Side-chain choices for a nanobody against a bacterial MaoC family dehydratase

A surface made of beta strands and their adjoining loops, with acidic, basic and hydrophobic side chains close together, poses an awkward chemical problem. A binder has to cover the nonpolar groups while compensating any polar group that it strips of water. This site on a bacterial MaoC family dehydratase was such a surface, and the binder was a nanobody. All structures and outcomes described here were predicted computationally, not measured by experiment.

Target sequence: MGQSGLDYVKVGEVFKFSKTVGEADVTLFAGLTGDFSDTHINEQYMQEKSSLGTRIAHGALLVGYMSTVSTHSIAHIIHREGLSDFPVSGGYDRIRFLRPTFLGDTVTVSYEVTEVDREAGRSYAKQEVVNQRGELLAVGTHVMRWAGKLHTTGAA

Starting nanobody: EVQLVESGGGLVQAGGSLRLSCAASGFTFYDTKMDWYRQAPGKQRVVVASITSLGVPYYSNSVKGRFTISRDNAKNTVYLQMNSLKPEDTAVYYCAAEEADLDEAKPIKYWGQGTQVTVSS

The predicted pose of the binder on its target:
Amino acid sequence: MGQSGLDYVKVGEVFKFSKTVGEADVTLFAGLTGDFSDTHINEQYMQEKSSLGTRIAHGALLVGYMSTVSTHSIAHIIHREGLSDFPVSGGYDRIRFLRPTFLGDTVTVSYEVTEVDREAGRSYAKQEVVNQRGELLAVGTHVMRWAGKLHTTGAA
Amino acid sequence: EVQLVESGGGLVQAGGSLRLSCAASGFTFYDTKMDWYRQAPGKQRVVVASITSLGVPYYSNSVKGRFTISRDNAKNTVYLQMNSLKPEDTAVYYCAAEEADLDEAKPIKYWGQGTQVTVSS
Repeated sequence: MGQSGLDYVKVGEVFKFSKTVGEADVTLFAGLTGDFSDTHINEQYMQEKSSLGTRIAHGALLVGYMSTVSTHSIAHIIHREGLSDFPVSGGYDRIRFLRPTFLGDTVTVSYEVTEVDREAGRSYAKQEVVNQRGELLAVGTHVMRWAGKLHTTGAA
Repeated sequence: EVQLVESGGGLVQAGGSLRLSCAASGFTFYDTKMDWYRQAPGKQRVVVASITSLGVPYYSNSVKGRFTISRDNAKNTVYLQMNSLKPEDTAVYYCAAEEADLDEAKPIKYWGQGTQVTVSS
């Protein structure tokens, strides 16, 4: 039996990803998902009808960036030889969007491993998204599951 | 009860240094984003530096390269090392803690009482 990749996951380890949210990010996400709310695509509407005064990015776009960091969190593990399993995102708990994300904001997404549950085959990580001023934009908990491979050797 | 107590302010000549401390209690410090704000006379309170629960620092453009924020989770304390101080840095400096309200989906902020920093020419 190979070694579980979960054995290489360390509580307290931190991973980060950063980028500026631009027109392309919002336009492509709207096109991909079908979410064309005026909030995200209609600058005049937001100037005239909202206290925010301008378009904002989709909250769900930030969850996409959380997914990016979750991939980074296991990059040092997944190509090791002899692994008995591989990582699969198990979901997110208690995602909250705390402040609007404006076009032009630079966001930094962090992923801190907070718990390893060897019996359940899972790890948990705290994720935070902050802007270039250090303001919290979003929070959530990521669940990583370590799943067995689709086939085994059949050896006794 | 949440308490944030700033210390280390005072009078210093331009070009000098000060180290501010903020002792925290009444919440889970290691899990909480911490900030330093300042308010000059007649001005609005503005963020100077922030440090995430994970230790990631952020700075306003006016202090970047001169100020360093850090945290010591064992002591429930956040610090602001202020170097190359200028008269423009004169203000009351406030420590703040920020949590996410998971029920209302909004930030909650707690404030200290502030400590005066005066930079003379």

Residues are numbered sequentially along each chain, not by an antibody scheme.

In the starting model, the nanobody's CDR1 met target K126, G134 and L136, while CDR2 reached from target V14, K16 and E112 to the loop at Q132 to G134. CDR3 lay along the target stretch from R94 to R99. This nanobody was the first working design, and a substitution was carried forward only if it outranked the working design of the moment.

1. D103G, in CDR3, ranked far lower than the start. The aspartate had formed a salt bridge with target R94, and with glycine the nanobody could not be placed reliably. Loss of the charge or a more flexible loop may have been responsible, but without a dependable structure the two could not be separated.

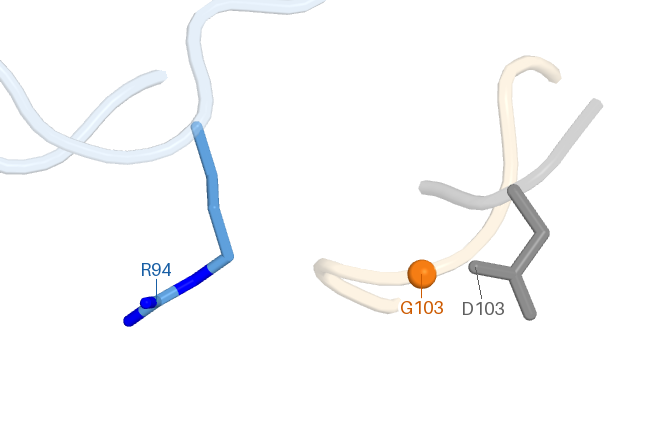
D103G beside target R94, with the old side chain in gray, the new residue in orange and the target in blue. The close-ups each come from a single predicted structure, whose polar contacts are dashed; a bond that most other predictions lack is treated as absent in the text.

2. L54S, in CDR2, increased predicted affinity and entered the working design. Leucine had rested against target V14 and E112, and serine kept both contacts while adding a hydrogen bond to E112. Backbone hydrogen bonds also appeared between binder Y30 and target K126, binder S53 and target E128, and binder L102 and target R94. A small hydroxyl group probably suited the neighboring carboxylate better than a branched hydrocarbon did.

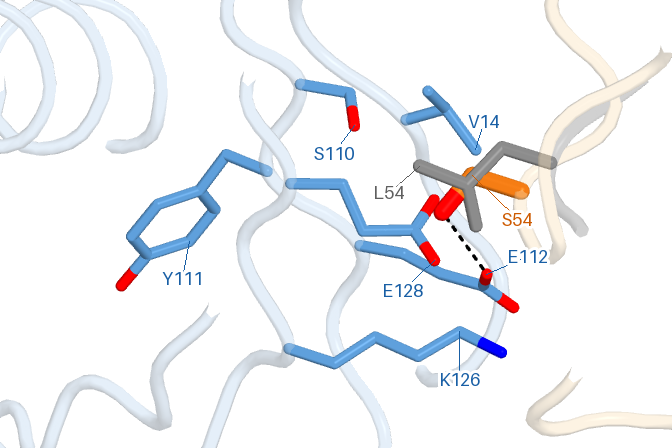
L54S among target V14, S110, Y111, E112, K126 and E128.

3. With L102E in CDR3, predicted binding was much weaker. Glutamate formed a salt bridge with target R94 and kept the backbone hydrogen bond to target R96, but it gave up leucine's packing against R96 and the backbone bond to R94. Binder Y30 also lost its backbone bond to target K126. The new charge pair apparently could not repay those losses, so leucine stayed.

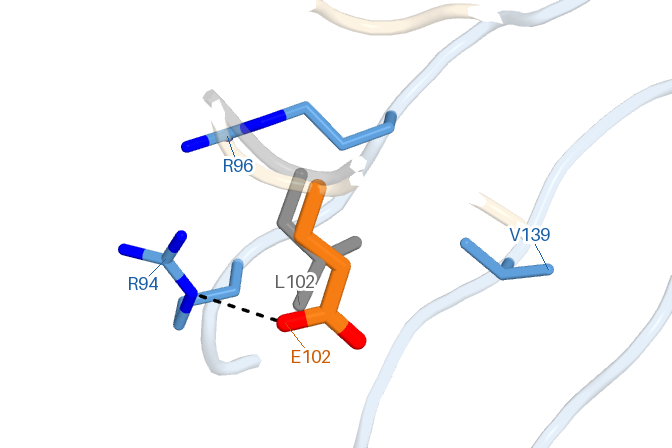
L102E with target R94, R96 and V139.

4. L102W was favored by the calculation and was carried forward. Tryptophan kept the contacts with target R94 and R96, including the backbone bond to R96, and extended to I95 and V139. Elsewhere, binder Y30 settled against target E112 and binder S54 gained a backbone hydrogen bond to target E128. The broad ring likely made better use of the nonpolar surface around the arginine stems. Binder D103 lost its salt bridge to target R94 here, which suggested that the missing bridge alone did not explain D103G.

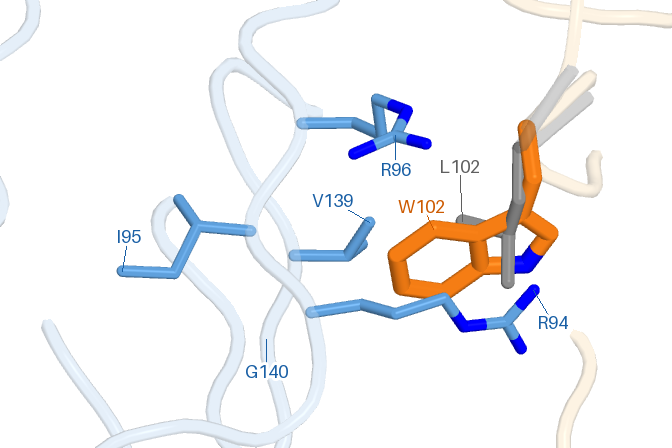
L102W with target R94, I95, R96, V139 and G140.

5. P107L, also in CDR3, ranked higher and joined the working design. Leucine lay against target L98 and R99 just as proline had, so its own contacts did not explain the gain. Binder W102 now reached target G140, and binder K109 no longer sat near the like charge of target R99, although packing loosened between binder Y30 and target E112 and between binder A100 and target L98. Replacing the rigid proline may have let the loop settle more comfortably.

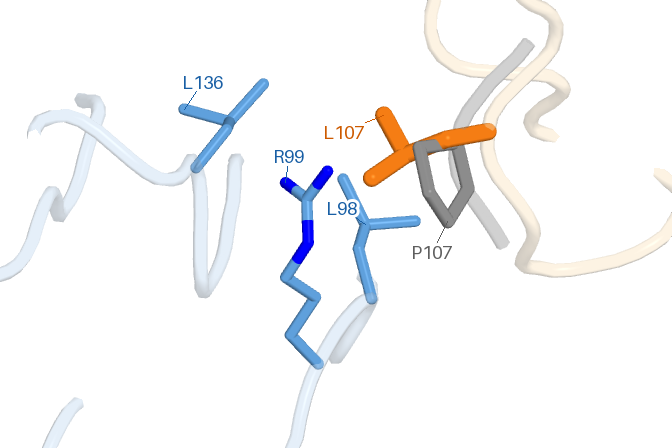
P107L near target L98, R99 and L136.

6. S53T, in CDR2, sharply decreased predicted affinity. Threonine preserved serine's hydrogen bonds to target K126 and E128 and pressed against E128, but the backbone bond to that residue disappeared. Binder T52 and S54 lost their hydrogen bonds to target E128 as well. One added methyl group seemed enough to disturb a closely fitted polar network, and serine was retained.

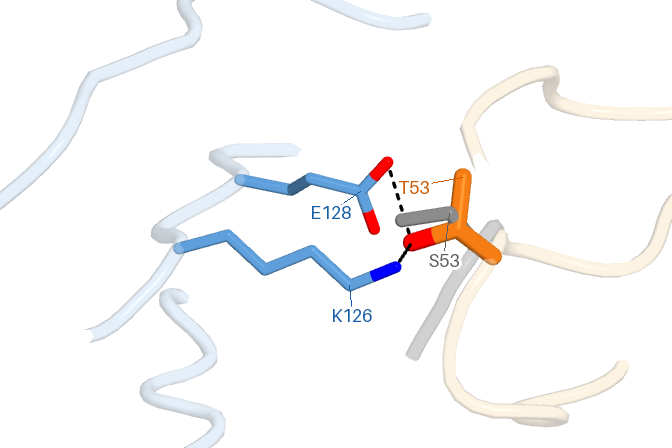
S53T beside target K126 and E128.

7. The calculation strongly disfavored S50V in CDR2. Serine and valine each only grazed target G134, so direct contact offered no explanation. The losses lay elsewhere: binder Y30 came away from target K126, binder K33 lost its hydrogen bond to the target G134 backbone, and binder T52 lost its bond to target E128. Serine, which stayed, may have helped to position these residues.

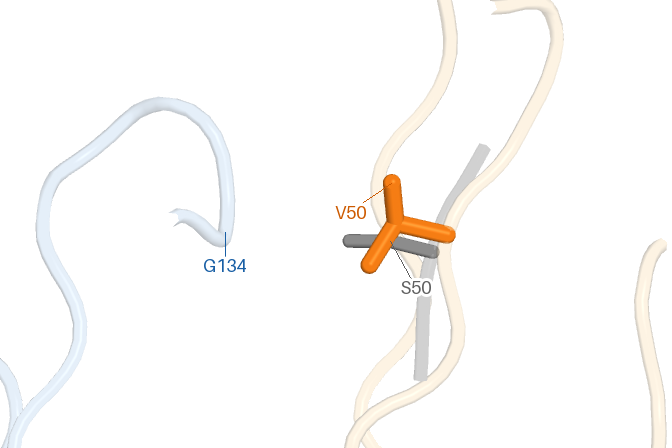
S50V with target G134.

8. W102E weakened predicted binding, and tryptophan remained. Glutamate again paired with target R94, and it kept packing against R94 and R96 along with the backbone bond to R96. It did not reach target I95, V139 or G140, all of which the ring had touched. Together with L102E, this suggested that nonpolar coverage was worth more here than a complementary charge.

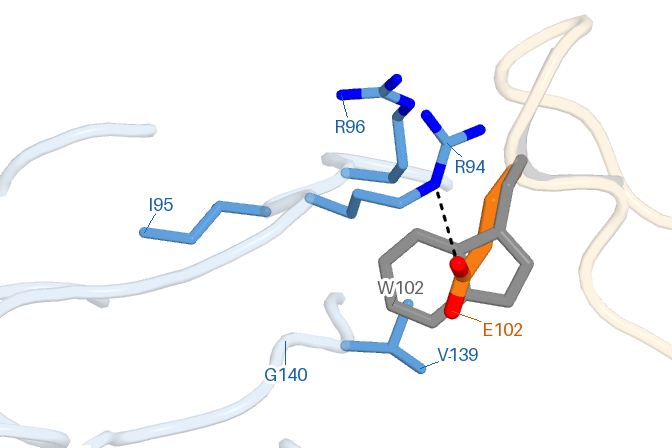
W102E with target R94, I95, R96, V139 and G140.

9. S54F ranked far below the working design and was dropped. Serine had made a hydrogen bond to target E112 and a backbone bond to target E128, whereas the phenylalanine variant gave no trustworthy binding arrangement. A large ring with no hydrogen-bonding group probably fitted poorly among these charged residues, in keeping with the earlier preference for serine over leucine.

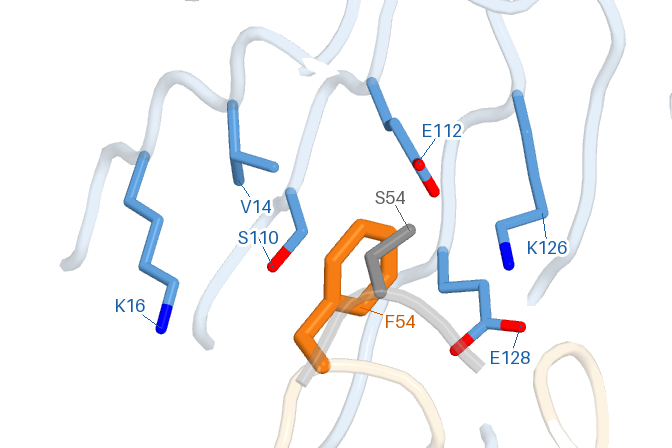
S54F among target V14, K16, S110, E112, K126 and E128.

10. E98R, in CDR3, caused a large decrease in predicted affinity. The binder's glutamate had formed a salt bridge with target R99, and after the charge reversal the complex could not be modelled with confidence. Replacing an attraction with a repulsion between two arginines was the likely cause. Glutamate was kept.

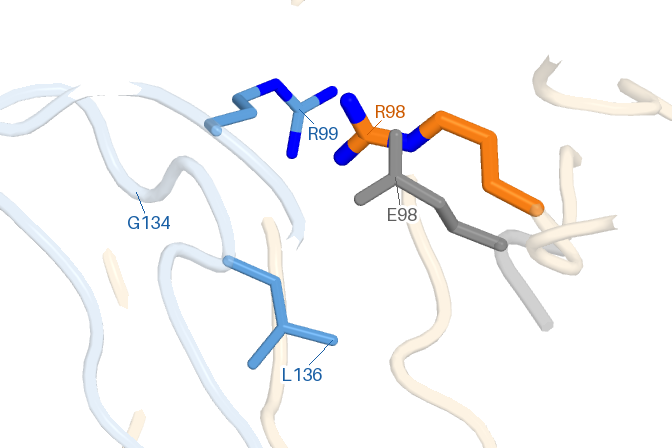
E98R laid onto the earlier design's pose, with target R99, G134 and L136.

11. Y58N, in CDR2, was disfavored by the calculation, so tyrosine stayed. Its ring had lain across target Q132, R133 and G134. Asparagine still touched the last two and exchanged the packing against Q132 for a hydrogen bond to its backbone. That bond, which would have to compete with water, appeared less valuable than a broad aromatic contact with the loop.

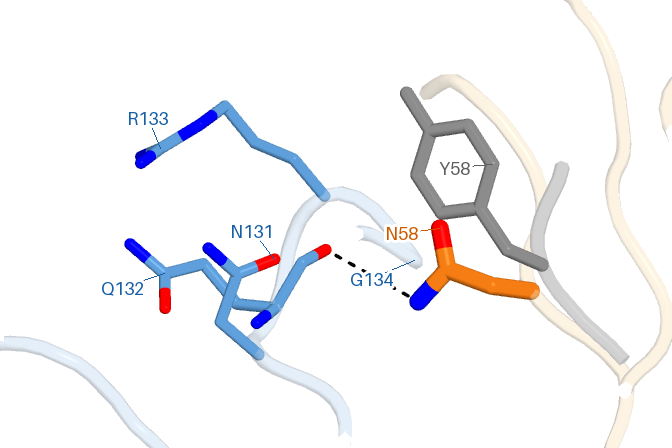
Y58N beside target N131, Q132, R133 and G134.

12. For E98Y, predicted binding was far weaker, and the working design was unchanged. Tyrosine removed the charge that had paired with target R99, and the position of the nanobody became uncertain. Aromatic rings can interact well with arginine, but here a bulky neutral side chain seemed a poor replacement for the carboxylate.

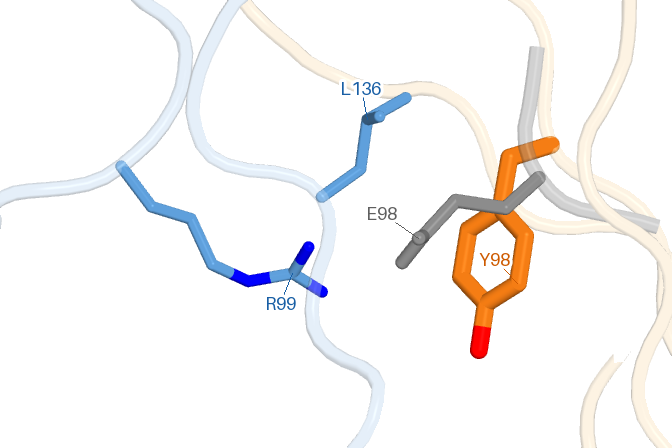
E98Y laid onto the earlier design's pose, with target R99 and L136.

13. E98I ranked lower and was not kept. Isoleucine made no persistent contact with the target in place of the salt bridge to R99, and binder S54 lost its packing against target E112. The penalty was smaller than with arginine or tyrosine, perhaps because isoleucine removed the attraction without adding a positive charge or a large ring.

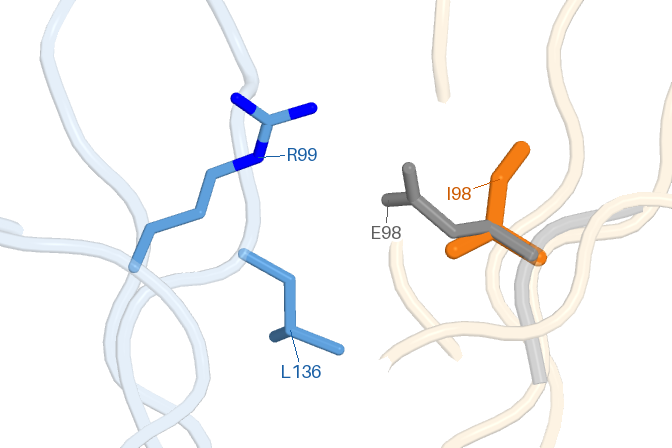
E98I with target R99 and L136.

14. A100V, in CDR3, strengthened predicted binding and became part of the working design. By this stage alanine only brushed target L98 and V139, whereas valine packed against both. Its two extra methyl groups plausibly filled a small gap beside these hydrophobic side chains.

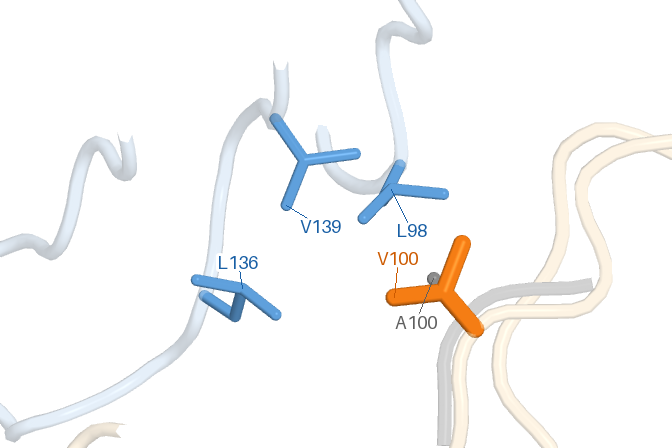
A100V near target L98, L136 and V139.

15. With S54G, predicted affinity decreased steeply, so serine remained. Glycine kept the backbone hydrogen bond to target E128 but lost the hydrogen bond to E112 and the packing against V14 and E112. Small size alone was therefore not enough. Set against leucine, phenylalanine and glycine, serine seemed to be preferred because it was both compact and able to donate a side-chain hydrogen bond.

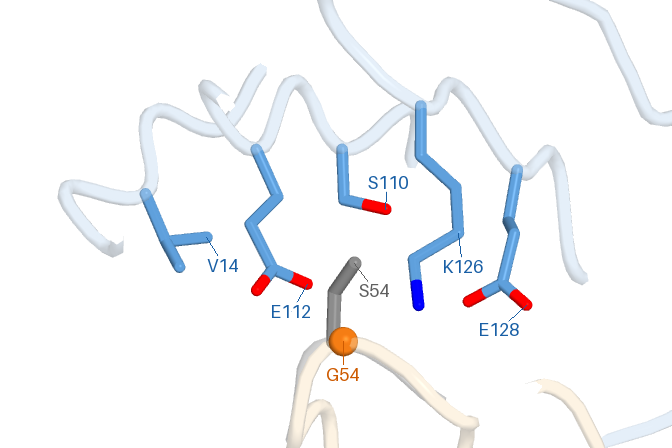
S54G among target V14, S110, E112, K126 and E128.

16. K33N, in CDR1, ranked far lower and was set aside. Lysine had hydrogen-bonded to the backbone of target G134, while asparagine made only glancing contact with target E128 and L136. The nanobody shifted, binder Y30 lost its hold on target E112 and K126, and binder K109 came close to the like charge of target R99 again. Lysine's long reach probably helped to fix the orientation of the whole binder.

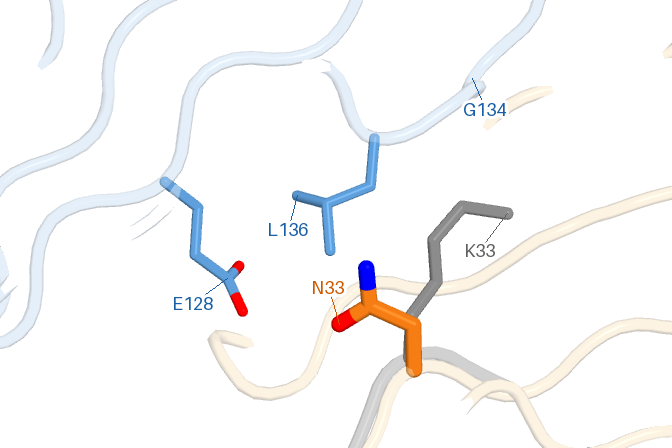
K33N with target E128, G134 and L136.

The best design overall was design 14, which carried L54S, A100V, W102 in place of the original leucine, and P107L. It ranked far higher than the start, and its interface was predicted with confidence.

Final nanobody: EVQLVESGGGLVQAGGSLRLSCAASGFTFYDTKMDWYRQAPGKQRVVVASITSSGVPYYSNSVKGRFTISRDNAKNTVYLQMNSLKPEDTAVYYCAAEEVDWDEAKLIKYWGQGTQVTVSS

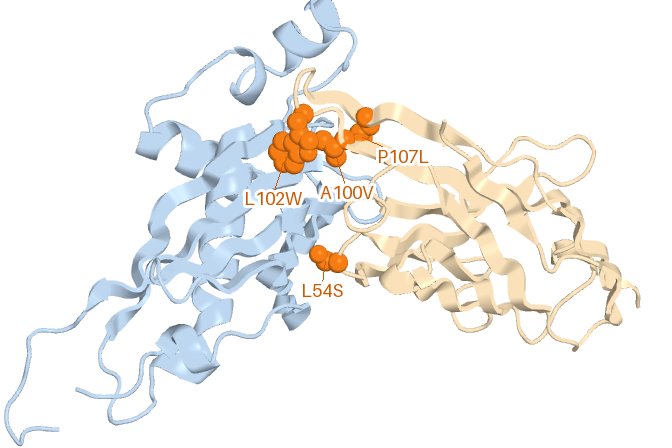
The whole final complex, with the target in pale blue, the binder in pale orange and the side chains that differ from the start as orange spheres.

The predictions favored a binder with closely fitted polar groups on one part of the site and hydrophobic coverage on the other. Against target E112, K126 and E128, they favored small hydroxyl side chains at binder S53 and S54, in a network that also included binder Y30, D31 and T52. At the target loop from Q132 to G134, they preferred a long hydrogen-bond donor at binder K33 and an aromatic ring at binder Y58, with S50 left in place nearby. In CDR3, they favored a large aromatic at W102 over target R94, R96 and V139, aliphatic side chains at binder V100 and L107 against target L98, an acid at binder E98 to pair with target R99, and aspartate over glycine at binder 103.

The calculations disfavored beta-branched replacements at binder positions 50 and 53, either a large ring or no side chain at 54, shorter side chains at 33 and 58, and loss of the negative charge at 98. They also disfavored trading broad packing for a single polar interaction, as with asparagine at 58 or glutamate at 102, even when the new bond formed in the model.